Shaping a nanobody against a carboxypeptidase regulatory-like protein

The target is a carboxypeptidase regulatory-like domain-containing protein from Micrococcaceae, possibly just one domain of it. Its binding site consists mostly of strands, with some adjoining loops.

Target sequence: MISGPEDVTMAVWGANGPIEIGANLTVRVGALSRRGESLVGRTVRVVESGGKEVARGALGEEAWPGTALLWTTIVVPVPSEPGLHSWEAHVDASTLAFSIAAVPVPAHALRVLMINTTNLENTPLPGVHVRAGHYAATTDETGRAELSVPKGTHTLHAWKQGYGRVATTMEVHADVEISLATEVLADKDPQYVREHWL

Starting nanobody: QVQLVESGGGLVQAGGSLRLSCAASGSIIRYGIVGWYRQAPGKQRELVAAIINGDKTKYADSVKGRFTLSRDNAKNTVYLQMNSLKPEDTAVYYCNVRTSRNYWGQGTQVTVSS

A model of the two together, with the target as the first chain:
Amino acid sequence: MISGPEDVTMAVWGANGPIEIGANLTVRVGALSRRGESLVGRTVRVVESGGKEVARGALGEEAWPGTALLWTTIVVPVPSEPGLHSWEAHVDASTLAFSIAAVPVPAHALRVLMINTTNLENTPLPGVHVRAGHYAATTDETGRAELSVPKGTHTLHAWKQGYGRVATTMEVHADVEISLATEVLADKDPQYVREHWL
Amino acid sequence: QVQLVESGGGLVQAGGSLRLSCAASGSIIRYGIVGWYRQAPGKQRELVAAIINGDKTKYADSVKGRFTLSRDNAKNTVYLQMNSLKPEDTAVYYCNVRTSRNYWGQGTQVTVSS
Repeated sequence: MISGPEDVTMAVWGANGPIEIGANLTVRVGALSRRGESLVGRTVRVVESGGKEVARGALGEEAWPGTALLWTTIVVPVPSEPGLHSWEAHVDASTLAFSIAAVPVPAHALRVLMINTTNLENTPLPGVHVRAGHYAATTDETGRAELSVPKGTHTLHAWKQGYGRVATTMEVHADVEISLATEVLADKDPQYVREHWL
Repeated sequence: QVQLVESGGGLVQAGGSLRLSCAASGSIIRYGIVGWYRQAPGKQRELVAAIINGDKTKYADSVKGRFTLSRDNAKNTVYLQMNSLKPEDTAVYYCNVRTSRNYWGQGTQVTVSS
């Protein structure tokens, strides 16, 4: 017997936090008939954003403790595109959306050399905060910092109090080196501070 | 392994022009600090022009408005267009690329006669 869209109450849990691309995600899907029919063995489908089924399972015989939800475990592949994905669980005609946050795996070294060019000098600059999105490091006594970042396009920000701020965009397809320069300036540009430290 | 090769130097009369080229044997131009230095007889090597932070160009005061620095990342080549040359510009010109290593060319002579 097939239930209509409003006849099944559903829950999805276990889709916590960001998940790295290339991994599998284990979720639980629970369901309860509002009409009182048995949902034992009923098919659960997981459907990606474009409508394609990516996994299925069958509701078990016992309810989740403290509830009336029959449930099952479903293993789904993490989407290969980075970002937030809205997928659906289906039992009969009922659906419930849930989110998967797919994140890239850091795979490459991004090596930064910071140079102080005050008065046309060409000296390493230690203590510079370097950031590409959530990836960050600070330059050492030789002016060097290393970030581990995923492949792709990154905007690299560099900041040290008392020095001019730097931002540049770069492509990372393998381990890569970049040299950046700044000068002693009391640059307190509010726009740069907001953009750099967001 | 990576080498820098300068070309385009020579003898020119005051007021004339030269274009220096620096070809890199590896892909170090795009993300390095790239530029030109010069050394006149009896003087220390000095910065002439540099490209920093992607596309920002810096020039020594003595060459501003006369020299133009550019690069071609696809050809791994840096160019220095030198206009309105003066006898004071006479020097050996060196290509430089600063990455984690500091690469120097062998130098090319520029002589400006009065």

Nothing here has been made or tested; all structures and binding effects are predictions. Residues are numbered sequentially along each chain, without an antibody numbering scheme. Each mutation is made in the binder and judged against the parent, the best design so far.

Q: Ser100 in CDR3 hydrogen-bonds to target Glu177 and Arg144. With histidine in its place, does the binder hold on as well?

A: Yes, and the prediction is better still. The ring lies against target Arg111, Val112, Leu113, Arg144 and Glu177, and this broader contact probably outweighs the lost bonds to Glu177. The mutant becomes the parent.

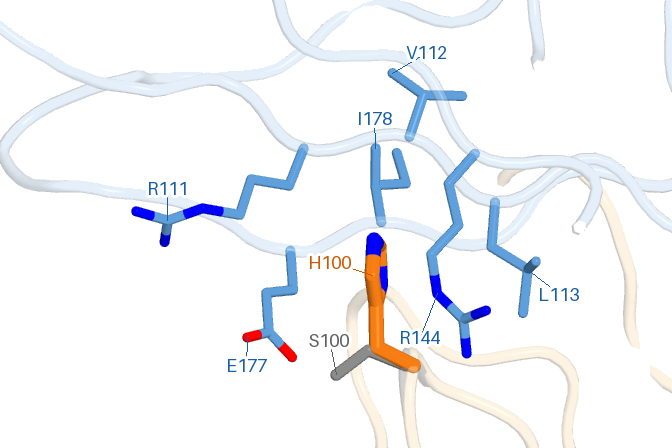
Histidine (orange) in place of Ser100 (gray), with target residues (blue) including Leu113, Arg144 and Glu177. Each close-up shows one of several predicted models, with close polar atoms joined by dashes; a bond that most other predictions lack is treated as absent in the text.

Q: Gly54 in CDR2 only grazes target Thr168. Does binding rise with isoleucine in its place?

A: Yes, predicted binding rises. Isoleucine meets target Thr168 and Ile178, apparently covering greasy surface that glycine leaves bare, and binder Asn53 gains a backbone hydrogen bond to Thr168. The mutation is carried forward.

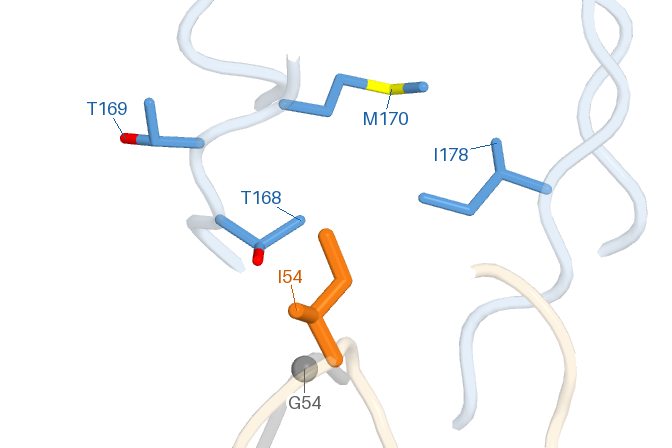
Isoleucine in place of Gly54, near target Thr168 and Ile178.

Q: His100 touches target Arg111, Leu113, Arg144 and Glu177. Does glutamate in its place make a stronger or weaker binder?

A: Much weaker, as modelled. Glutamate forms a salt bridge with Arg144 but sits close to the negative Glu177. Repulsion and the loss of the ring's packing probably cost more than the bridge returns.

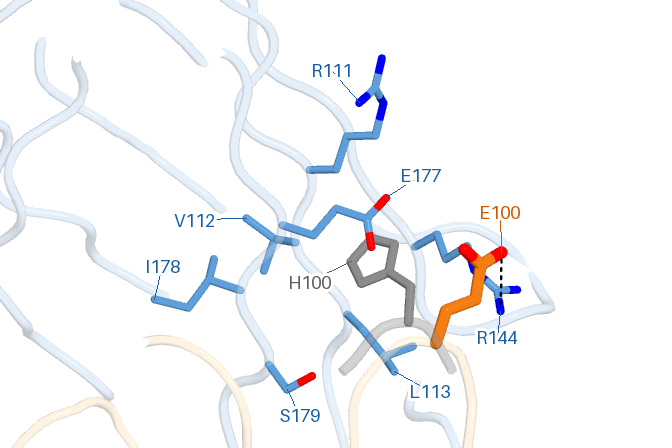
Glutamate in place of His100, near target Arg144 and Glu177.

Q: Ile33 in CDR1 rests against target Ile115, Ser179 and Ala181. Should I worry about glutamate in its place?

A: Yes, binding is predicted to worsen sharply, and no reliable bound arrangement emerges. Burying a charge on this largely nonpolar patch is probably too costly.

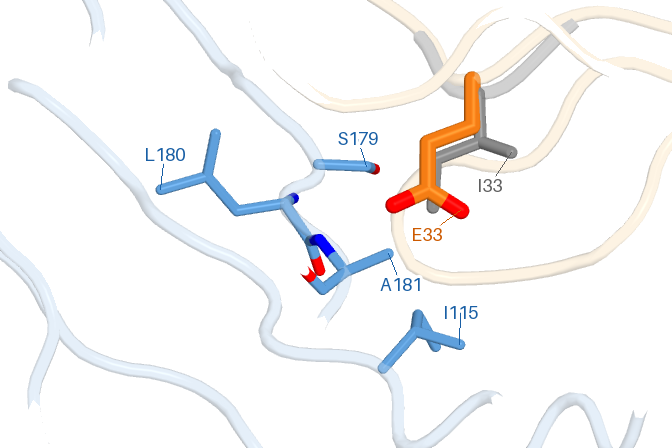
Glutamate in place of Ile33, overlaid on the parent's pose near target Ile115 and Ala181.

Q: With tyrosine in place of Ile33, against that same patch, does the binder hold on as well?

A: Yes, about as well in the prediction. Tyrosine keeps target Ile115 and trades Ser179 and Ala181 for Asn122, suggesting that a larger uncharged group also fits. With no clear gain, the parent keeps isoleucine.

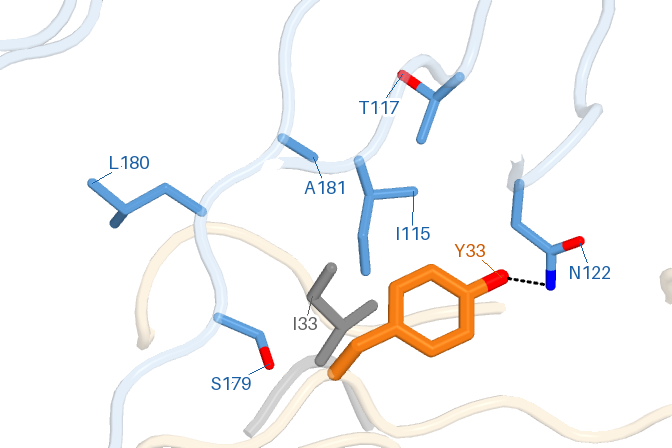
Tyrosine in place of Ile33, near target Ile115 and Asn122.

Q: Lys58 in CDR2 forms a salt bridge with target Glu183. Does binding rise with arginine in its place?

A: No, computed binding stays about flat. Arginine makes the same bridge, so either positive side chain seems to serve. Lysine stays.

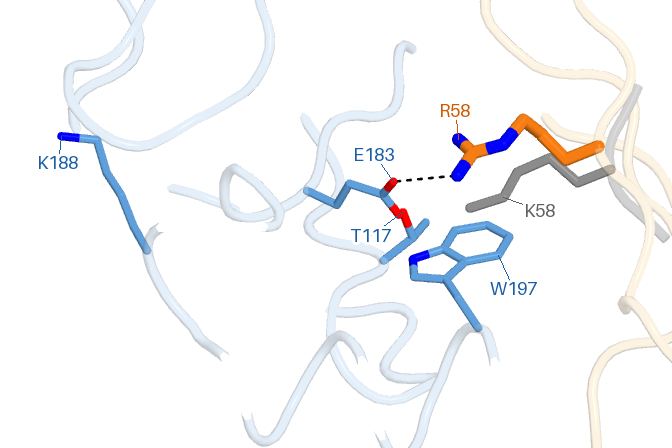
Arginine in place of Lys58, near target Glu183 and Thr117.

Q: Asn53 in CDR2 touches target Val166 and Leu180 and hydrogen-bonds to Thr168 and the backbone of Ala181. Is the binder stronger or weaker with phenylalanine in its place?

A: Far weaker by prediction, with no trustworthy placement on the target. Despite the greasy neighbours, the ring may be too bulky, and it cannot replace asparagine's side-chain hydrogen bond.

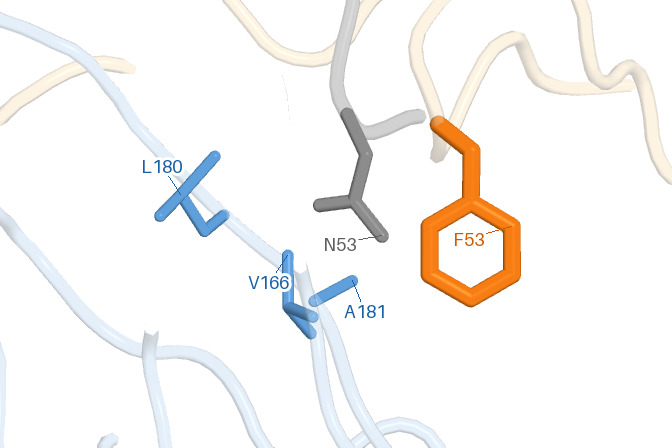
Phenylalanine in place of Asn53, overlaid on the parent's pose near target Val166, Leu180 and Ala181.

Q: Tyr31 in CDR1 lies against target Met170, Val176 and Ile178 and hydrogen-bonds to the backbones of Glu171 and Ser179. Is serine in its place a cause for worry?

A: Yes, expected binding drops steeply, and the complex becomes uncertain. Serine keeps a hydroxyl but is probably too short to cover this hydrophobic patch.

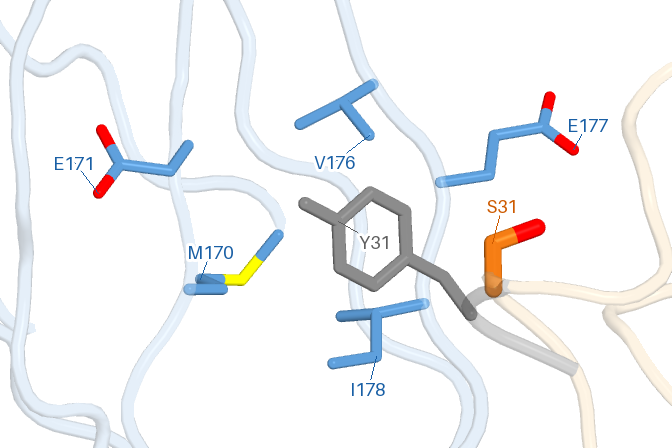
Serine in place of Tyr31, overlaid on the parent's pose near target Met170, Val176 and Ile178.

Q: Ile54 contacts target Thr168 and Ile178. With serine in its place, does the binder keep its grip?

A: No, it is predicted to hold far less well, with no dependable fit. Lost packing is probably only part of the reason, since the earlier glycine allowed a complex. Serine may also put a polar group on greasy surface or lack glycine's flexibility.

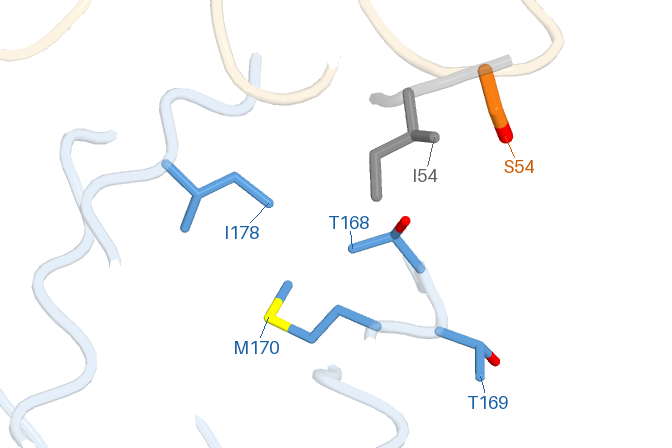
Serine in place of Ile54, with target Thr168, Met170 and Ile178.

Q: Ile52 in CDR2 touches target Ala181. Does binding rise with leucine in its place?

A: No, modelled binding falls a long way, and the binder cannot be placed with confidence. Leucine is the same size but branches farther from the backbone, so shape may matter here. The contact alone does not explain so large a loss.

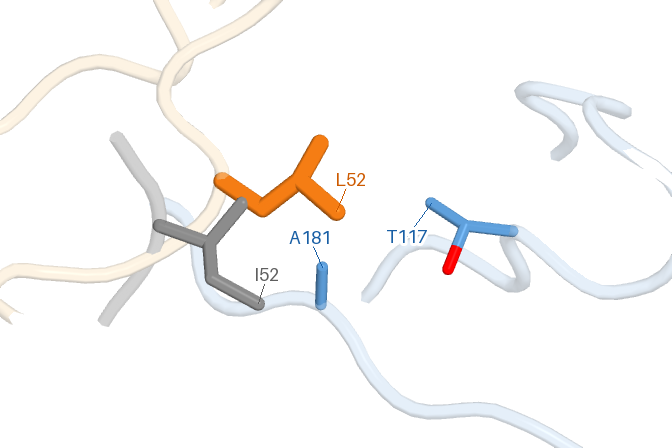
Leucine in place of Ile52, with target Thr117 and Ala181.

Q: Tyr31 covers target Met170, Val176 and Ile178. Does arginine in its place make a stronger or weaker binder?

A: A much weaker one is predicted, without a convincing bound structure. Arginine has the reach, but a flexible, charged chain is probably a poor substitute for a ring on this patch.

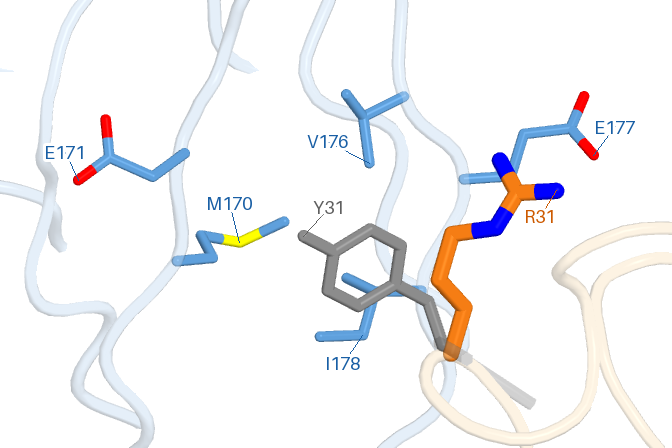
Arginine in place of Tyr31, with target Met170, Val176 and Ile178.

Q: Arg98 in CDR3 leans on target Leu113 and Ile115, and its backbone hydrogen-bonds to Ser179. Should methionine in its place worry me?

A: Yes, binding is predicted to worsen. Methionine keeps Ile115 and the backbone bond but loses Leu113. Binder Tyr37 gains a hydrogen bond to target Asn122, while binder Tyr31 and Asn53 lose theirs to Glu171 and Thr168. Arginine may help seat the wider interface.

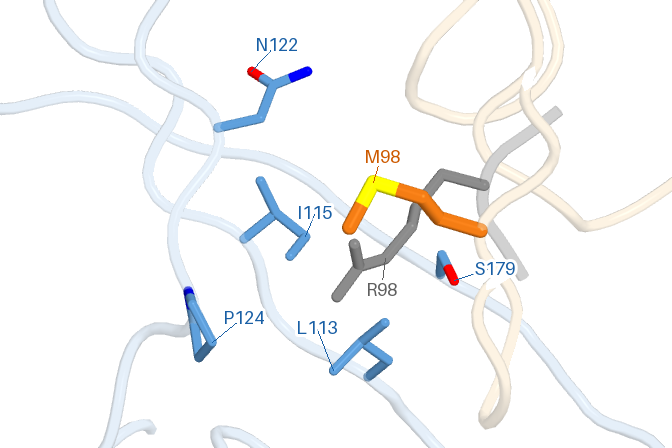
Methionine in place of Arg98, near target Leu113, Ile115 and Ser179.

Q: With glycine in place of Tyr31, the ring on target Met170, Val176 and Ile178, does the binder hold on as well?

A: No, its predicted hold is far poorer, and no credible complex forms. Glycine can still make backbone bonds, but it presumably leaves the patch uncovered and loosens the loop.

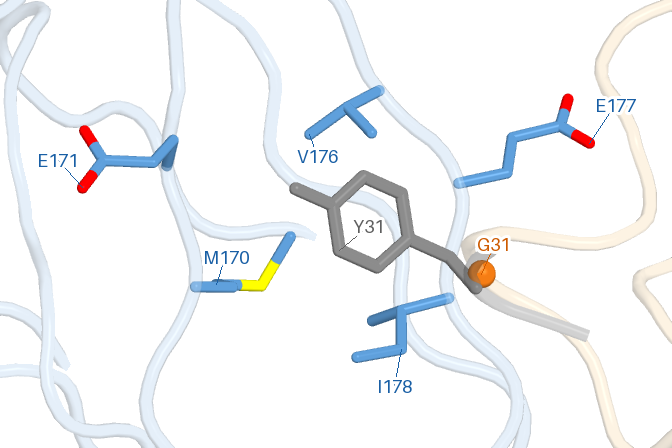
Glycine in place of Tyr31, overlaid on the parent's pose near target Met170, Val176 and Ile178.

Q: Gly32 in CDR1 just brushes target Ser179. Does binding rise with phenylalanine in its place?

A: Yes, computed binding rises. The ring settles against target Glu177 and Ile178, while binder Ile33 gains a backbone hydrogen bond to Ser179 and contact with Leu180. Binder Asn102 also bonds to target Asn122. These gains seem to outweigh contacts lost by binder Arg98 and His100. This mutant is the new parent.

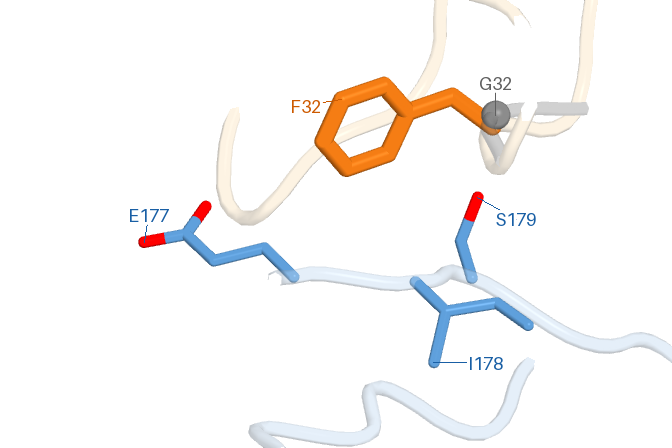
Phenylalanine in place of Gly32, near target Glu177, Ile178 and Ser179.

Q: Ile52 sits against target Ala181. Is the binder stronger or weaker with histidine in its place?

A: Much weaker in the prediction, with no settled position on the target. Together with the leucine result, this suggests a need for isoleucine's particular shape.

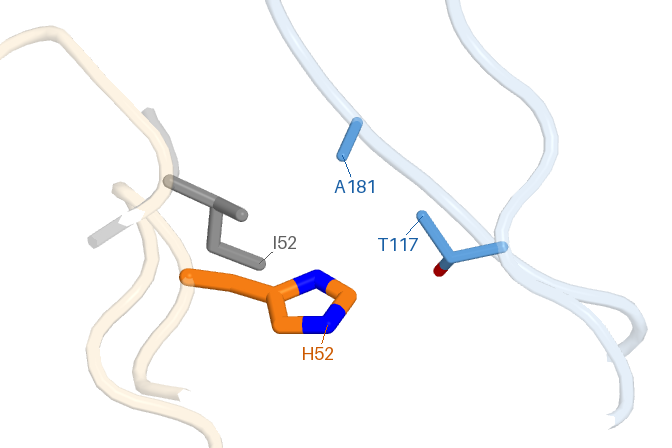
Histidine in place of Ile52, with target Thr117 and Ala181.

Q: Tyr31 still covers target Met170, Val176 and Ile178 and pairs backbones with Ser179. Should I worry about histidine in its place?

A: No, predicted binding seems about unchanged. Histidine keeps all of these contacts. Set beside serine, arginine and glycine, it suggests that a flat ring is what counts. The parent keeps tyrosine.

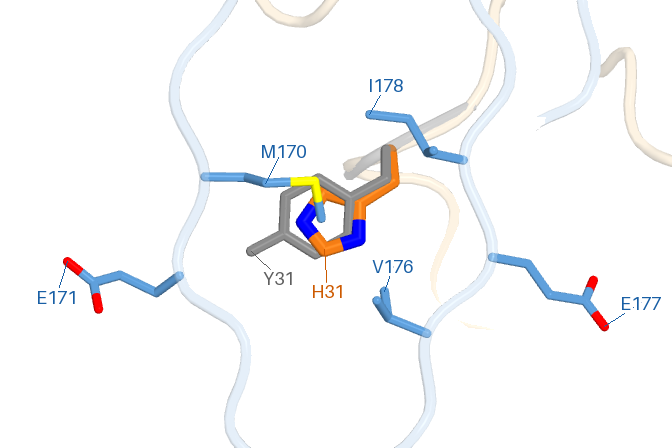
Histidine in place of Tyr31, near target Met170, Val176 and Ile178.

Q: Thr99 in CDR3 makes only glancing contact with target Leu113. With isoleucine in its place, does the binder hold on as well?

A: No, it is expected to hold much less well. Isoleucine merely skims target Leu113 and Glu177. Binder Asn53 and Arg98 lose hydrogen bonds to target Thr168 and Asn122, though binder His100 regains one to Arg144. The loop may shift, but the contacts do not fully explain the drop.

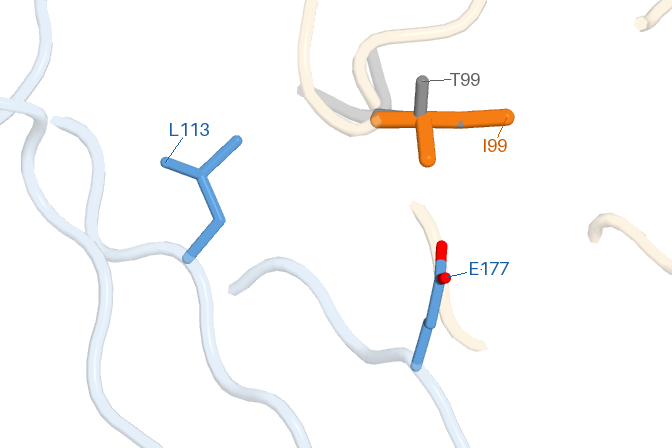
Isoleucine in place of Thr99, near target Leu113 and Glu177.

Q: Asn102 in CDR3 hydrogen-bonds to target Asn122. Does binding rise with threonine in its place?

A: No, modelled binding stays roughly level. Threonine makes no lasting target contact, while binder His100 regains its backbone bond to target Arg144. The asparagine bond appears dispensable, but the parent is retained.

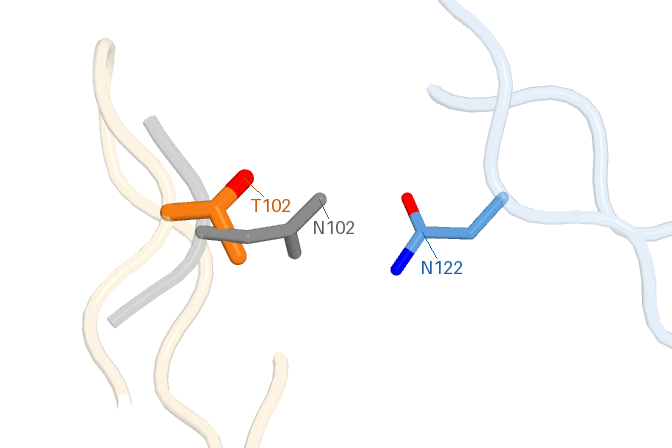
Threonine in place of Asn102, near target Asn122.

The best design carries histidine in place of Ser100, isoleucine in place of Gly54 and phenylalanine in place of Gly32. It is predicted to bind far better than the starting nanobody, with moderate confidence in its interface.

Final nanobody: QVQLVESGGGLVQAGGSLRLSCAASGSIIRYFIVGWYRQAPGKQRELVAAIINIDKTKYADSVKGRFTLSRDNAKNTVYLQMNSLKPEDTAVYYCNVRTHRNYWGQGTQVTVSS

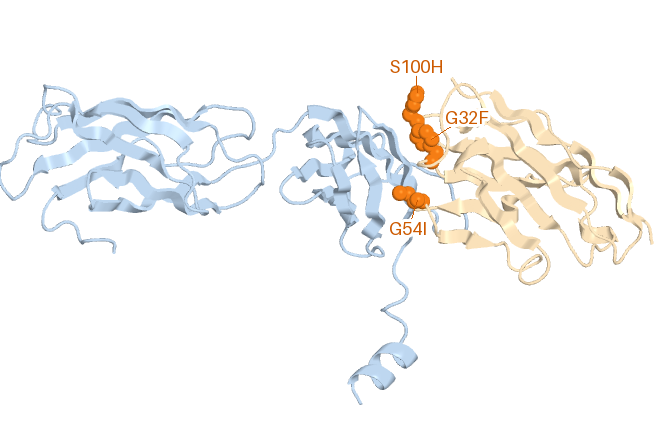
The final complex, with the target pale blue, the binder pale orange and the mutated side chains as orange spheres.

The predictions favor a binder that covers the target's hydrophobic strand surface and makes backbone hydrogen bonds to its Ser179. They call for a ring, tyrosine or histidine, at binder position 31 over target Met170, Val176 and Ile178, with Phe32 and Ile54 also closing in on Ile178. Binder position 33 suits isoleucine or tyrosine against target Ile115, while Ile52 and Asn53 are best kept beside target Ala181. In CDR3, the predictions favor Arg98, Thr99 and His100. Lysine or arginine at binder position 58 can pair with target Glu183, and position 102 looks more forgiving.

The predictions disfavor glutamate at binder positions 33 and 100, tiny side chains or arginine at 31, serine at 54, and leucine or histidine at 52. Extra greasiness appears to pay only where it fits, since phenylalanine at 53, methionine at 98 and isoleucine at 99 all lower predicted binding.